# Mutating an antibody Fv against an OB-fold protein

The surface covered by this antibody Fv spans a helix end, several strands and adjoining loops of its target, an OB-fold domain-containing protein from Pseudomonadota. All structures and outcomes here are computed, and none is confirmed by experiment.

Target sequence: MNHELGPEAQFFAFLKQGKFMLQRHRTSHDHVFYPRALHARGTMDDFEWVEASGDGVVYSCTHMRRPAERGGDYTIALIDLAEGPRILSRLVDVEPERVSIAMPVRATILTRSWSSAEPDCPVVAFTPLAPPAPSQGDRS

Starting Fv: VH: QITLKESGPTLVKPTQTLTLTCTVSGFSLTDNLVNWIRQPPGKALEWLGVIYIDDDKDYNAAFMSRLTITKDNSKNQVVLTMNNMDPVDTATYYCARGNISFFRKPLDYWGQGTLVTVSS VL: DIQMTQSPSSLSASVGDRVTITCKASQDVYYNLAWYQQKPGKAPKLLIYDALRRFTGVPDRFSGSGYGTDFTFTISSLQPEDIATYFCQQALSLPRTFGQGTKLEIK

Modelled complex:
């Protein structure tokens, strides 16, 4: 009996190994993201796990103001992956003022979720691919 | 300080099995990955395989029929076994850490390597 | 397998020179490229990852650029201690594959 985990659980098992995986249709090679339980094994059999390139661009972003004692400000964004899927994630290691539409970003895997329900579950976040061009030595 | 060190025989006869041990220090095999890479004299580096935290493995298909990578977390050791050695397998063999904290797990620390010669 | 081709195979330059080494991938690897330095008789060292990023402790005279299939590694001002072989590695897919290396010597 194959006790394979459902797609979402498989995705997080891959993340624990440092692998950000996408599902790819075996015939069309279209990539999809959000891992989900499919109704029939046939539809799941049409897809294979492939490792993401990690590259994307910012499609949209929203800066969320939050008091420091509650975790501080954060940026959420829709990211267009190089493979095609548009995903919702957070931008990290970047000031909100430096985020722009179409800015190249790179996946990173964080070992702590911002979810209080599953704080040890790893998550995918995104960071600027290249450091921004220096402007008056504001690198740190 | 993070170190990796390869040990094992430096001379192997054709058809024999090579066994190399990589001893790691400064990090745990429960927290990071170890890769094996070789370099034949005067040729490009060849990636052989990787062992993951949960003992899962990926091998280079060119070697996978005769290659086994195992580890013992309590001894901080990763073992490469390669069957049916041939003179073309003469190379310097390296182990290297794949840093799981980075997306593509770059080979951030390498052992000094050990030359393995395969000859009669 | 993704083939990585470096040029030149060897290179001789003077202290203070700008040195450029190129690496071509046989297919798109996006930014998934690393550069390593190996001094004679020593272990390789990671210099650049994700095509553009310097690894911790790497001097800022070392840099990388490129995307897709064409990548460049640059030493902005060559120092005597930079005598080494340099090689690229694609990090997109398994097996990881390396360029054949560029041997750098000081005139």
């Amino acid at each position: 009996m194959n006790h394979e985990l459902g797609p979402e659980a498989q995705f997080f098992a891959f993340l624990k190994q440092g692998k950000f995986m996408l599902q790819r249709h075996r015939t069309s090679h279209d990539h999809v993201f959000y891992p989900r339980a499919l109704h029939a094994r046939g539809t799941m059999d049409d897809f294979e796990w492939v490792e993401a390139s990690g590259d994307g661009v910012v499609y949209s972003c929203t800066h969320m103001r939050r008091p420091a004692e509650r975790g501080g400000d954060y940026t959420i964004a829709l990211i267009d992956l190089a493979e095609g899927p548009r995903i919702l994630s957070r931008l990290v290691d970047v000031e909100p003022e430096r985020v722009s539409i179409a800015m190249p970003v790179r996946a990173t895997i964080l070992t702590r979720s911002w979810s209080s329900a599953e704080p040890d579950c790893p998550v995918v976040a995104f960071t600027p691919l290249a450091p921004p061009a220096p402007s008056q030595g504001d690198r740190s | 300080q993070i170190t990796l060190k390869e040990s094992g025989p430096t001379l192997v006869k054709p058809t024999q099995t090579l066994t190399l041990t990589c001893t790691v220090s400064g990090f745990s095999l429960t927290d990071n990955l170890v890769n094996w890479i070789r370099q034949p004299p005067g040729k490009a580096l060849e990636w052989l395989g990787v062992i993951y935290i949960d003992d899962d493995k990926d091998y280079n298909a060119a070697f996978m029929s005769r290659l086994t990578i195992t580890k013992d977390n309590s001894k901080n050791q990763v073992v490469l076994t390669m069957n049916n050695m041939d003179p073309v397998d003469t190379a310097t063999y390296y182990c290297a850490r794949g840093n799981i904290s980075f997306f593509r797990k770059p080979l951030d620390y390498w052992g000094q390597g050990t030359l393995v010669t395969v000859s009669s | 397998d993704i083939q990585m081709t470096q040029s030149p195979s060897s290179l001789s330059a003077s202290v203070g020179d700008r040195v450029t080494i190129t690496c071509k991938a046989s297919q798109d690897v996006y930014y998934n490229l690393a550069w390593y330095q190996q001094k004679p008789g020593k272990a390789p060292k990671l210099l650049i990852y994700d095509a553009l990023r310097r690894f911790t402790g790497v001097p800022d005279r070392f840099s990388g650029s490129g995307y897709g299939t064409d990548f460049t590694f640059t030493i902005s001002s060559l120092q005597p201690e930079d005598i080494a072989t340099y090689f690229c590695q694609q990090a997109l897919s398994l097996p990881r594959t390396f360029g054949q290396g560029t041997k750098l010597e000081i005139k």

The prefixes H: and L: mark the binder's heavy and light chains, and unprefixed residues belong to the target. Numbering is sequential along each chain. Each candidate is built from and compared with the baseline, the best design so far.

## L:Asn32→Asp + L:Arg53→Leu

With these mutations, the target is predicted to find the binder a far looser partner. In the baseline, L:Asn32 of CDR-L1 hydrogen-bonds to Arg106 and the Ser53 backbone, and L:Arg53 of CDR-L2 to the backbone of Pro128 and Leu129. The candidate cannot be placed reliably on the target. Disrupting either set of bonds could be responsible.

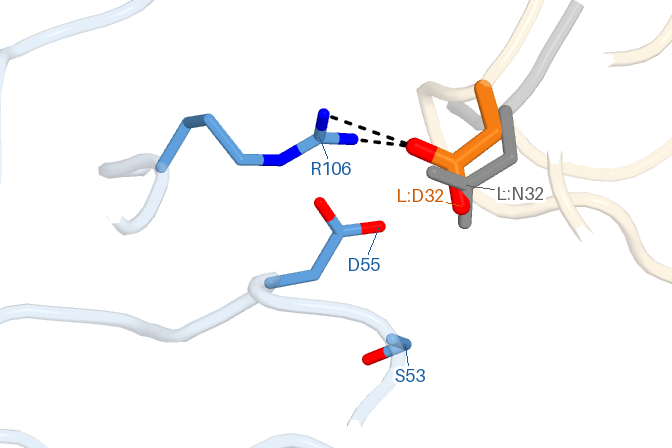
L:Asn32→Asp near Ser53, Asp55 and Arg106, with the old side chain gray, the new one orange and target residues blue. In every panel, a dashed line is a polar contact in that particular model; the text counts only contacts that most of the models share.

## H:Arg104→Pro

This candidate seems, in the prediction, to bind more strongly, and it becomes the baseline. The CDR-H3 arginine forms a salt bridge with Glu51 and bonds to the backbone of Ala52 and Ser53, but lies near the positive Arg106. Proline gives up those bonds and only grazes Arg106, while the H:Ile53 backbone gains a bond to Gln17. Relief of repulsion, or a stiffer loop, may outweigh the losses.

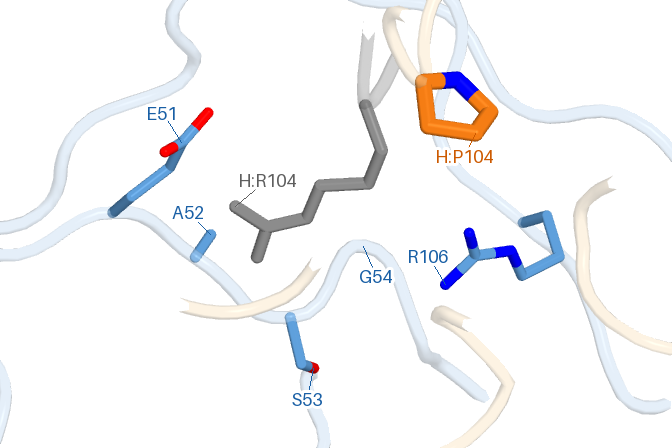
H:Arg104→Pro near Glu51, Ser53 and Arg106.

## H:Phe102→Tyr

Following this mutation, the target is expected to be bound about as well as by the baseline, which stays. Neither ring makes lasting target contact from this CDR-H3 position, so the added hydroxyl has no evident partner.

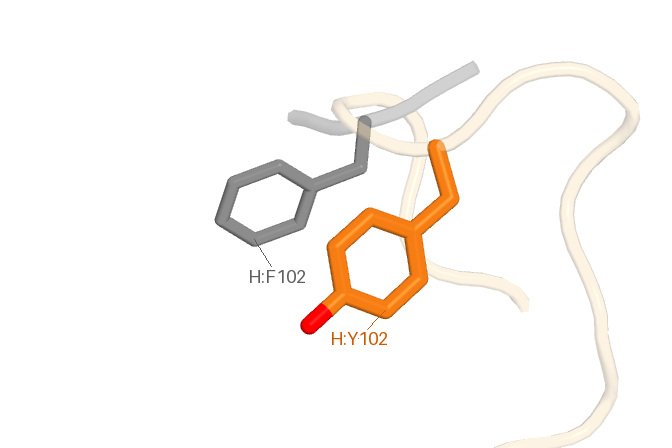
H:Phe102→Tyr, with no target residue close enough to draw.

## H:Pro104→Tyr

Compared with the baseline, this candidate shows a large loss of predicted affinity. Proline sits lightly against Arg106, whereas tyrosine yields no dependable binding geometry. The loop may need proline's constraint or lack room for a rigid aromatic ring.

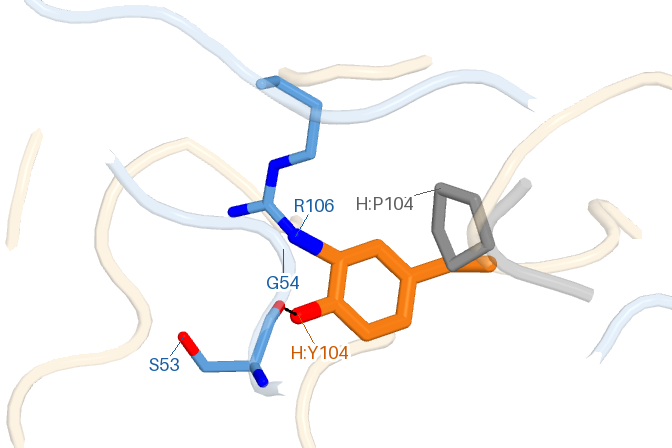
H:Pro104→Tyr near Ser53, Gly54 and Arg106.

## L:Arg54→Val

If this mutation is introduced, the computed verdict for binding is essentially no change. Neither residue steadily engages the target from this CDR-L2 position, and the baseline keeps arginine.

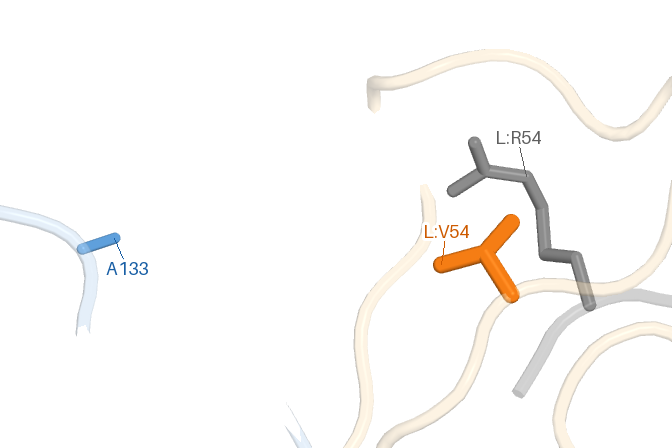
L:Arg54→Val near Ala133.

## L:Tyr30→His + L:Asp50→Tyr

As modelled, this pair appears to compromise binding severely. L:Tyr30 rests against Ser53, Asp55 and Ala82, and L:Asp50 forms a salt bridge with Arg106. The candidate has no trustworthy placement. Removing the countercharge to Arg106 is a plausible cause, although the mutations are not tested separately.

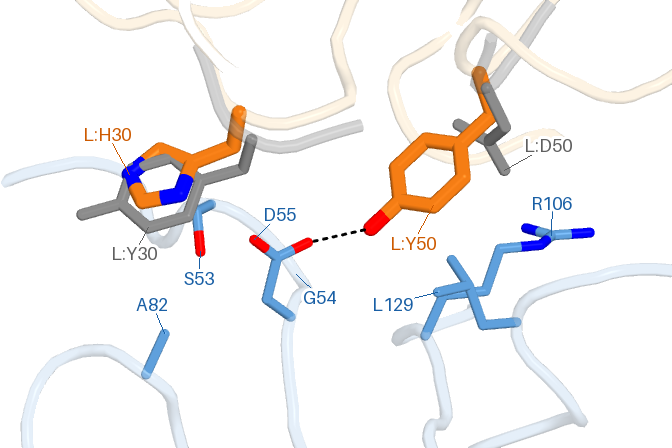
L:Tyr30→His + L:Asp50→Tyr near Ser53, Asp55, Ala82 and Arg106.

## L:Tyr30→Ala + L:Tyr31→Phe

If these mutations are engineered in, the target is expected to find a much looser partner. L:Tyr31 lies against Asp55, Arg106 and Leu129, next to the patch under L:Tyr30. The candidate loses one residue's hydroxyl and the other's ring, and its complex is too uncertain to show which matters.

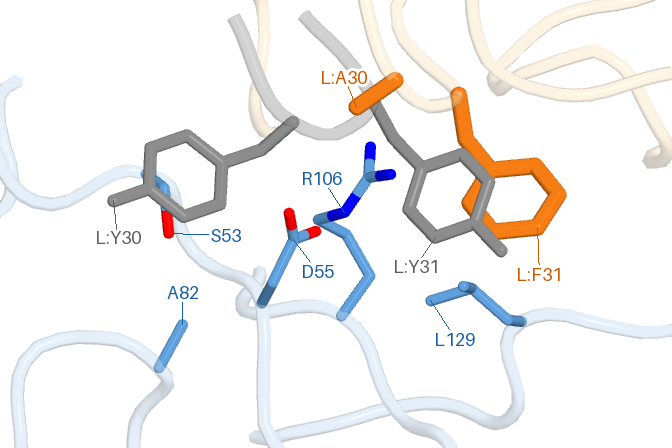
L:Tyr30→Ala + L:Tyr31→Phe near Ser53, Asp55, Arg106 and Leu129.

## H:Ser101→Thr + H:Phe103→Val

This candidate seems to bind more strongly in the model, and both mutations are carried forward. Where serine only brushes Ile109, H:Thr101 uses its backbone to hydrogen-bond to Thr108 and the Ile109 backbone. H:Val103 keeps phenylalanine's contacts with Phe20, Ala107 and Ile109, trades Gly54 for Thr108, and bonds through its backbone to Arg106.

Both new residues are β-branched, a shape that favors extended backbone and may help CDR-H3 lie along the target strand. Neither can be credited alone.

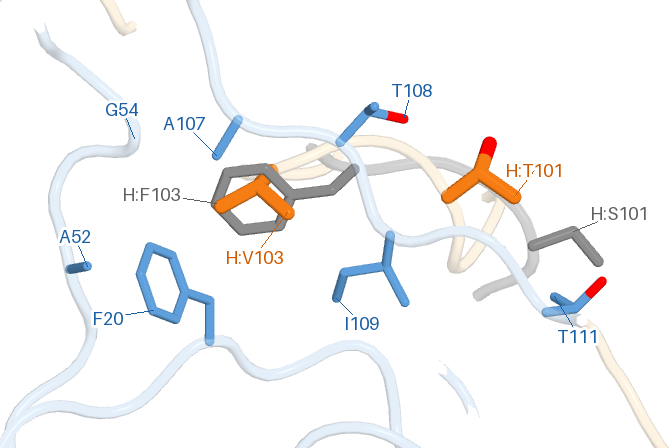
H:Ser101→Thr + H:Phe103→Val near Phe20, Ala107, Thr108 and Ile109.

## H:Leu33→His + L:Leu52→Phe

After these mutations, the target is predicted to be bound far worse than by the baseline. In CDR-H1, histidine turns a glancing contact with Gln17 into a bond to its backbone. In CDR-L2, phenylalanine keeps Leu129 and exchanges Ala130 for Pro132. H:Asp56 gains a bond to Gln17, but H:Ile53 and H:Asp54 lose theirs, and H:Lys105 loses its salt bridge with Glu51. The new contacts may displace more valuable ones.

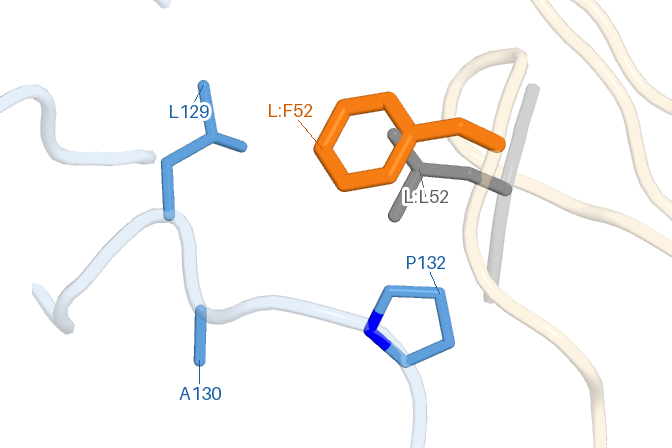
L:Leu52→Phe near Leu129, Ala130 and Pro132.

## L:Arg53→Lys + L:Leu92→Ile

Relative to the baseline, this candidate shows a loss of computed affinity. Isoleucine in CDR-L3 touches Ser53 just as leucine does. Lysine retains arginine's contacts with Thr127 and Leu129, but no longer lies against Arg106 or bonds to the backbone of Pro128 and Leu129. This suggests, without isolating it, that arginine's branched hydrogen-bond donor offers more than charge.

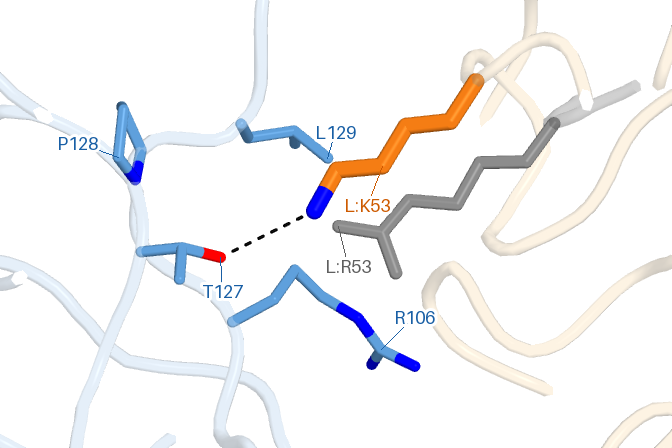
L:Arg53→Lys near Arg106, Thr127, Pro128 and Leu129.

## L:Tyr30→Pro + L:Tyr31→Phe

With this pair, the predicted verdict for binding is severe impairment. The baseline tyrosines cover Ser53, Ala82, Asp55, Arg106 and Leu129, while the candidate settles into no reliable complex. Proline may distort CDR-L1, but L:Tyr31→Phe is shared with an earlier large loss, which casts suspicion on the missing hydroxyl.

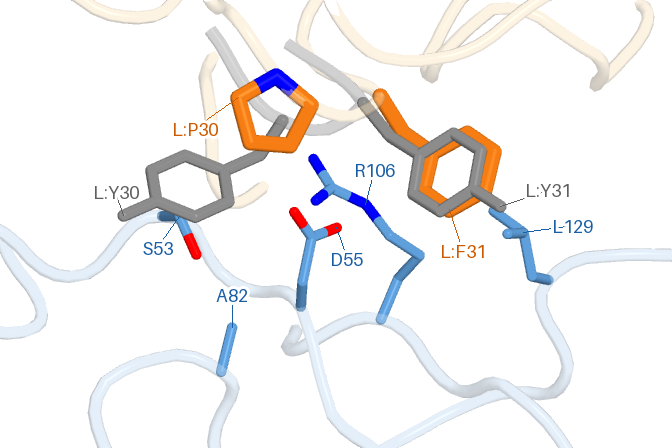
L:Tyr30→Pro + L:Tyr31→Phe near Ser53, Asp55, Arg106 and Leu129.

## H:Thr101→Ser + H:Val103→Pro

By the prediction, these mutations appear to weaken binding greatly. Both baseline residues bond through their backbones to the strand from Arg106 to Ile109, and the candidate's placement is uncertain. Serine merely restores the starting residue, so proline is the likelier cause.

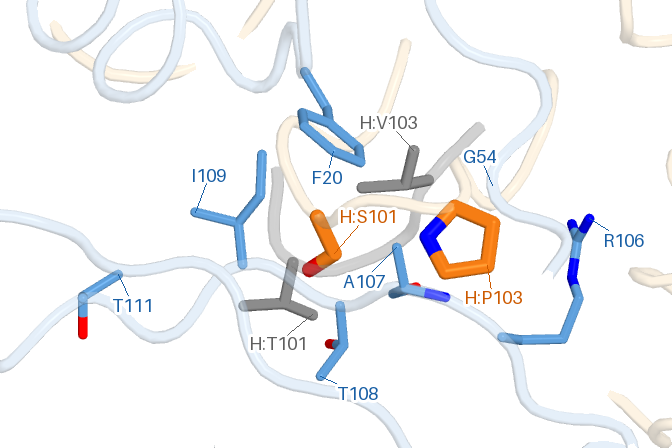
H:Thr101→Ser + H:Val103→Pro near Phe20, Arg106, Thr108 and Ile109.

## H:Val103→Pro

With this mutation alone, the target is expected to find a far looser partner. No convincing complex forms, so proline suffices for the loss even with H:Thr101 present. Its ring restricts the backbone and removes the amide hydrogen, perhaps preventing the fit that valine achieves along the strand.

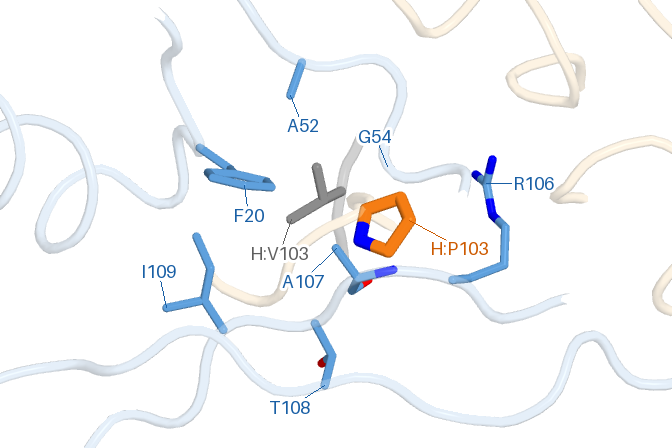
H:Val103→Pro near Phe20, Arg106, Ala107 and Ile109.

## H:Asp54→Lys + L:Tyr30→Gly

This candidate is modelled as binding more strongly and becomes the baseline. Lysine contacts Gln17 as aspartate does, but the surrounding CDR-H2 engages it more fully: H:Ile53 now pairs backbone to backbone with Gln17, and the backbones of H:Asp55 and H:Asp56 gain bonds to it. Replacing one of three consecutive aspartates may ease repulsion within the loop.

Glycine gives up tyrosine's contacts with Ser53 and Ala82 and scarcely reaches Asp55, while H:Thr101 loses its bond to Ile109. The L:Tyr30 ring is evidently dispensable here, although the gain cannot be assigned to either mutation.

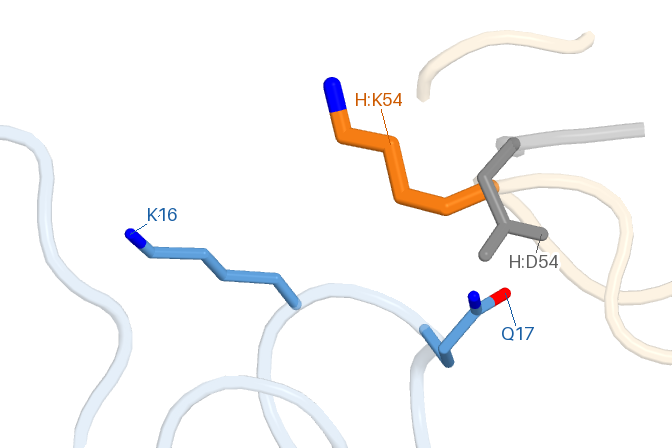
H:Asp54→Lys near Lys16 and Gln17.

## L:Arg53→Leu

Following this mutation, the target is predicted to be bound far worse than by the baseline. Leucine cannot supply arginine's hydrogen bonds to Thr127 and the backbone of Pro128 and Leu129, and the complex becomes uncertain. Those bonds apparently outweigh the like charge of nearby Arg106. This mutation could also explain the first candidate's loss.

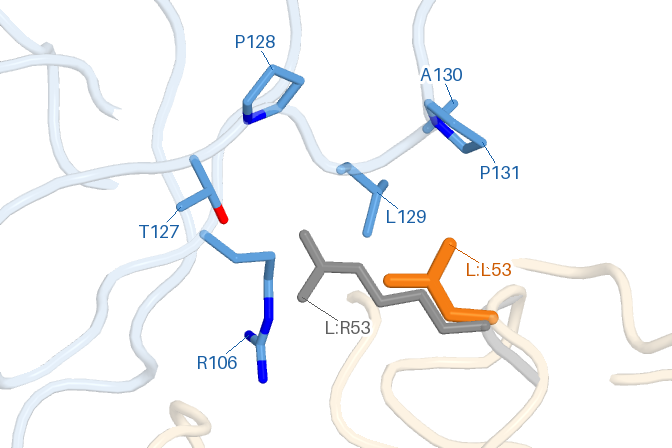
L:Arg53→Leu laid onto the earlier design's pose, near Arg106, Thr127, Pro128 and Leu129.

## H:Ile100→Val

Compared with the baseline, this candidate shows essentially no change in predicted affinity. Isoleucine rests on Gly18, whereas the shorter valine only skims Gly18 and Ile109. The extra carbon seems to matter little, and isoleucine stays.

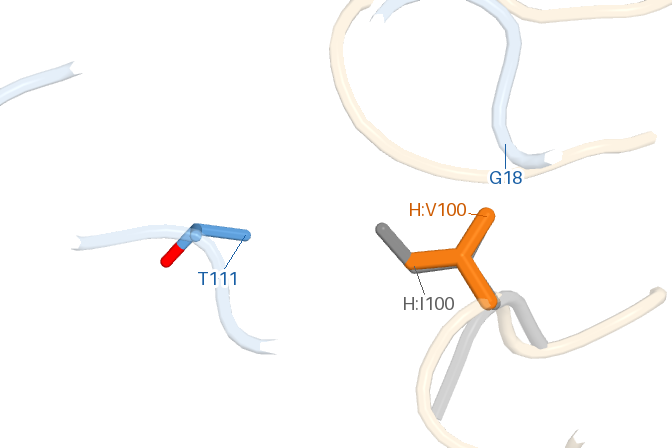
H:Ile100→Val near Gly18 and Thr111.

## H:Lys105→Arg

If this mutation is introduced, the computed verdict for binding is little or no change. Either positive side chain bonds to the Gly18 backbone and forms a salt bridge with Glu51, which probably explains the tie. Lysine is retained.

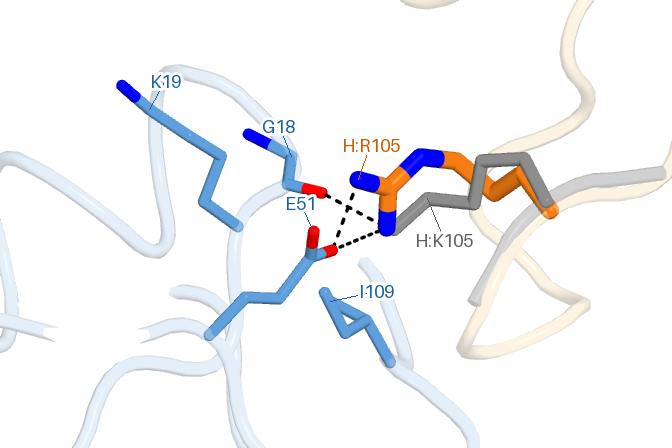
H:Lys105→Arg near Gly18, Lys19 and Glu51.

## The final design and what the target favors

The best design carries H:Asp54→Lys + H:Ser101→Thr + H:Phe103→Val + H:Arg104→Pro + L:Tyr30→Gly. It is predicted to bind far better than the starting Fv, with a confidently modelled interface.

Final Fv: VH: QITLKESGPTLVKPTQTLTLTCTVSGFSLTDNLVNWIRQPPGKALEWLGVIYIKDDKDYNAAFMSRLTITKDNSKNQVVLTMNNMDPVDTATYYCARGNITFVPKPLDYWGQGTLVTVSS VL: DIQMTQSPSSLSASVGDRVTITCKASQDVGYNLAWYQQKPGKAPKLLIYDALRRFTGVPDRFSGSGYGTDFTFTISSLQPEDIATYFCQQALSLPRTFGQGTKLEIK

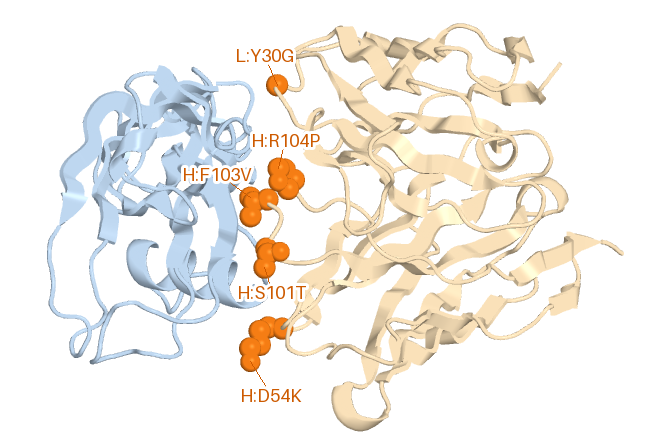
The final complex, with the target pale blue, the binder pale orange and side chains that differ from the start as orange spheres.

In the heavy chain, the predictions favor a CDR-H3 that fits along the strand from Arg106 to Ile109. This means threonine at H:101 together with a compact hydrophobic residue at H:103, proline at H:104, and either lysine or arginine at H:105 facing Glu51. CDR-H2 holds Gln17 largely through its backbone, while the acidic H:Asp56 pairs with Lys19.

In the light chain, they favor arginine at L:53, bonding to the stretch from Thr127 to Leu129. L:Tyr31 against Asp55 and Leu129, and the polar L:Asn32 and acidic L:Asp50 at Arg106, also look worth keeping, although that evidence comes from paired mutations. L:30 can do without a ring, and H:100, H:102 and L:54 tolerate the substitutions tried.

The predictions argue most clearly against proline at H:103, tyrosine at H:104 and leucine at L:53. They also caution against adding contacts at the expense of established bonds to Gln17 and Glu51.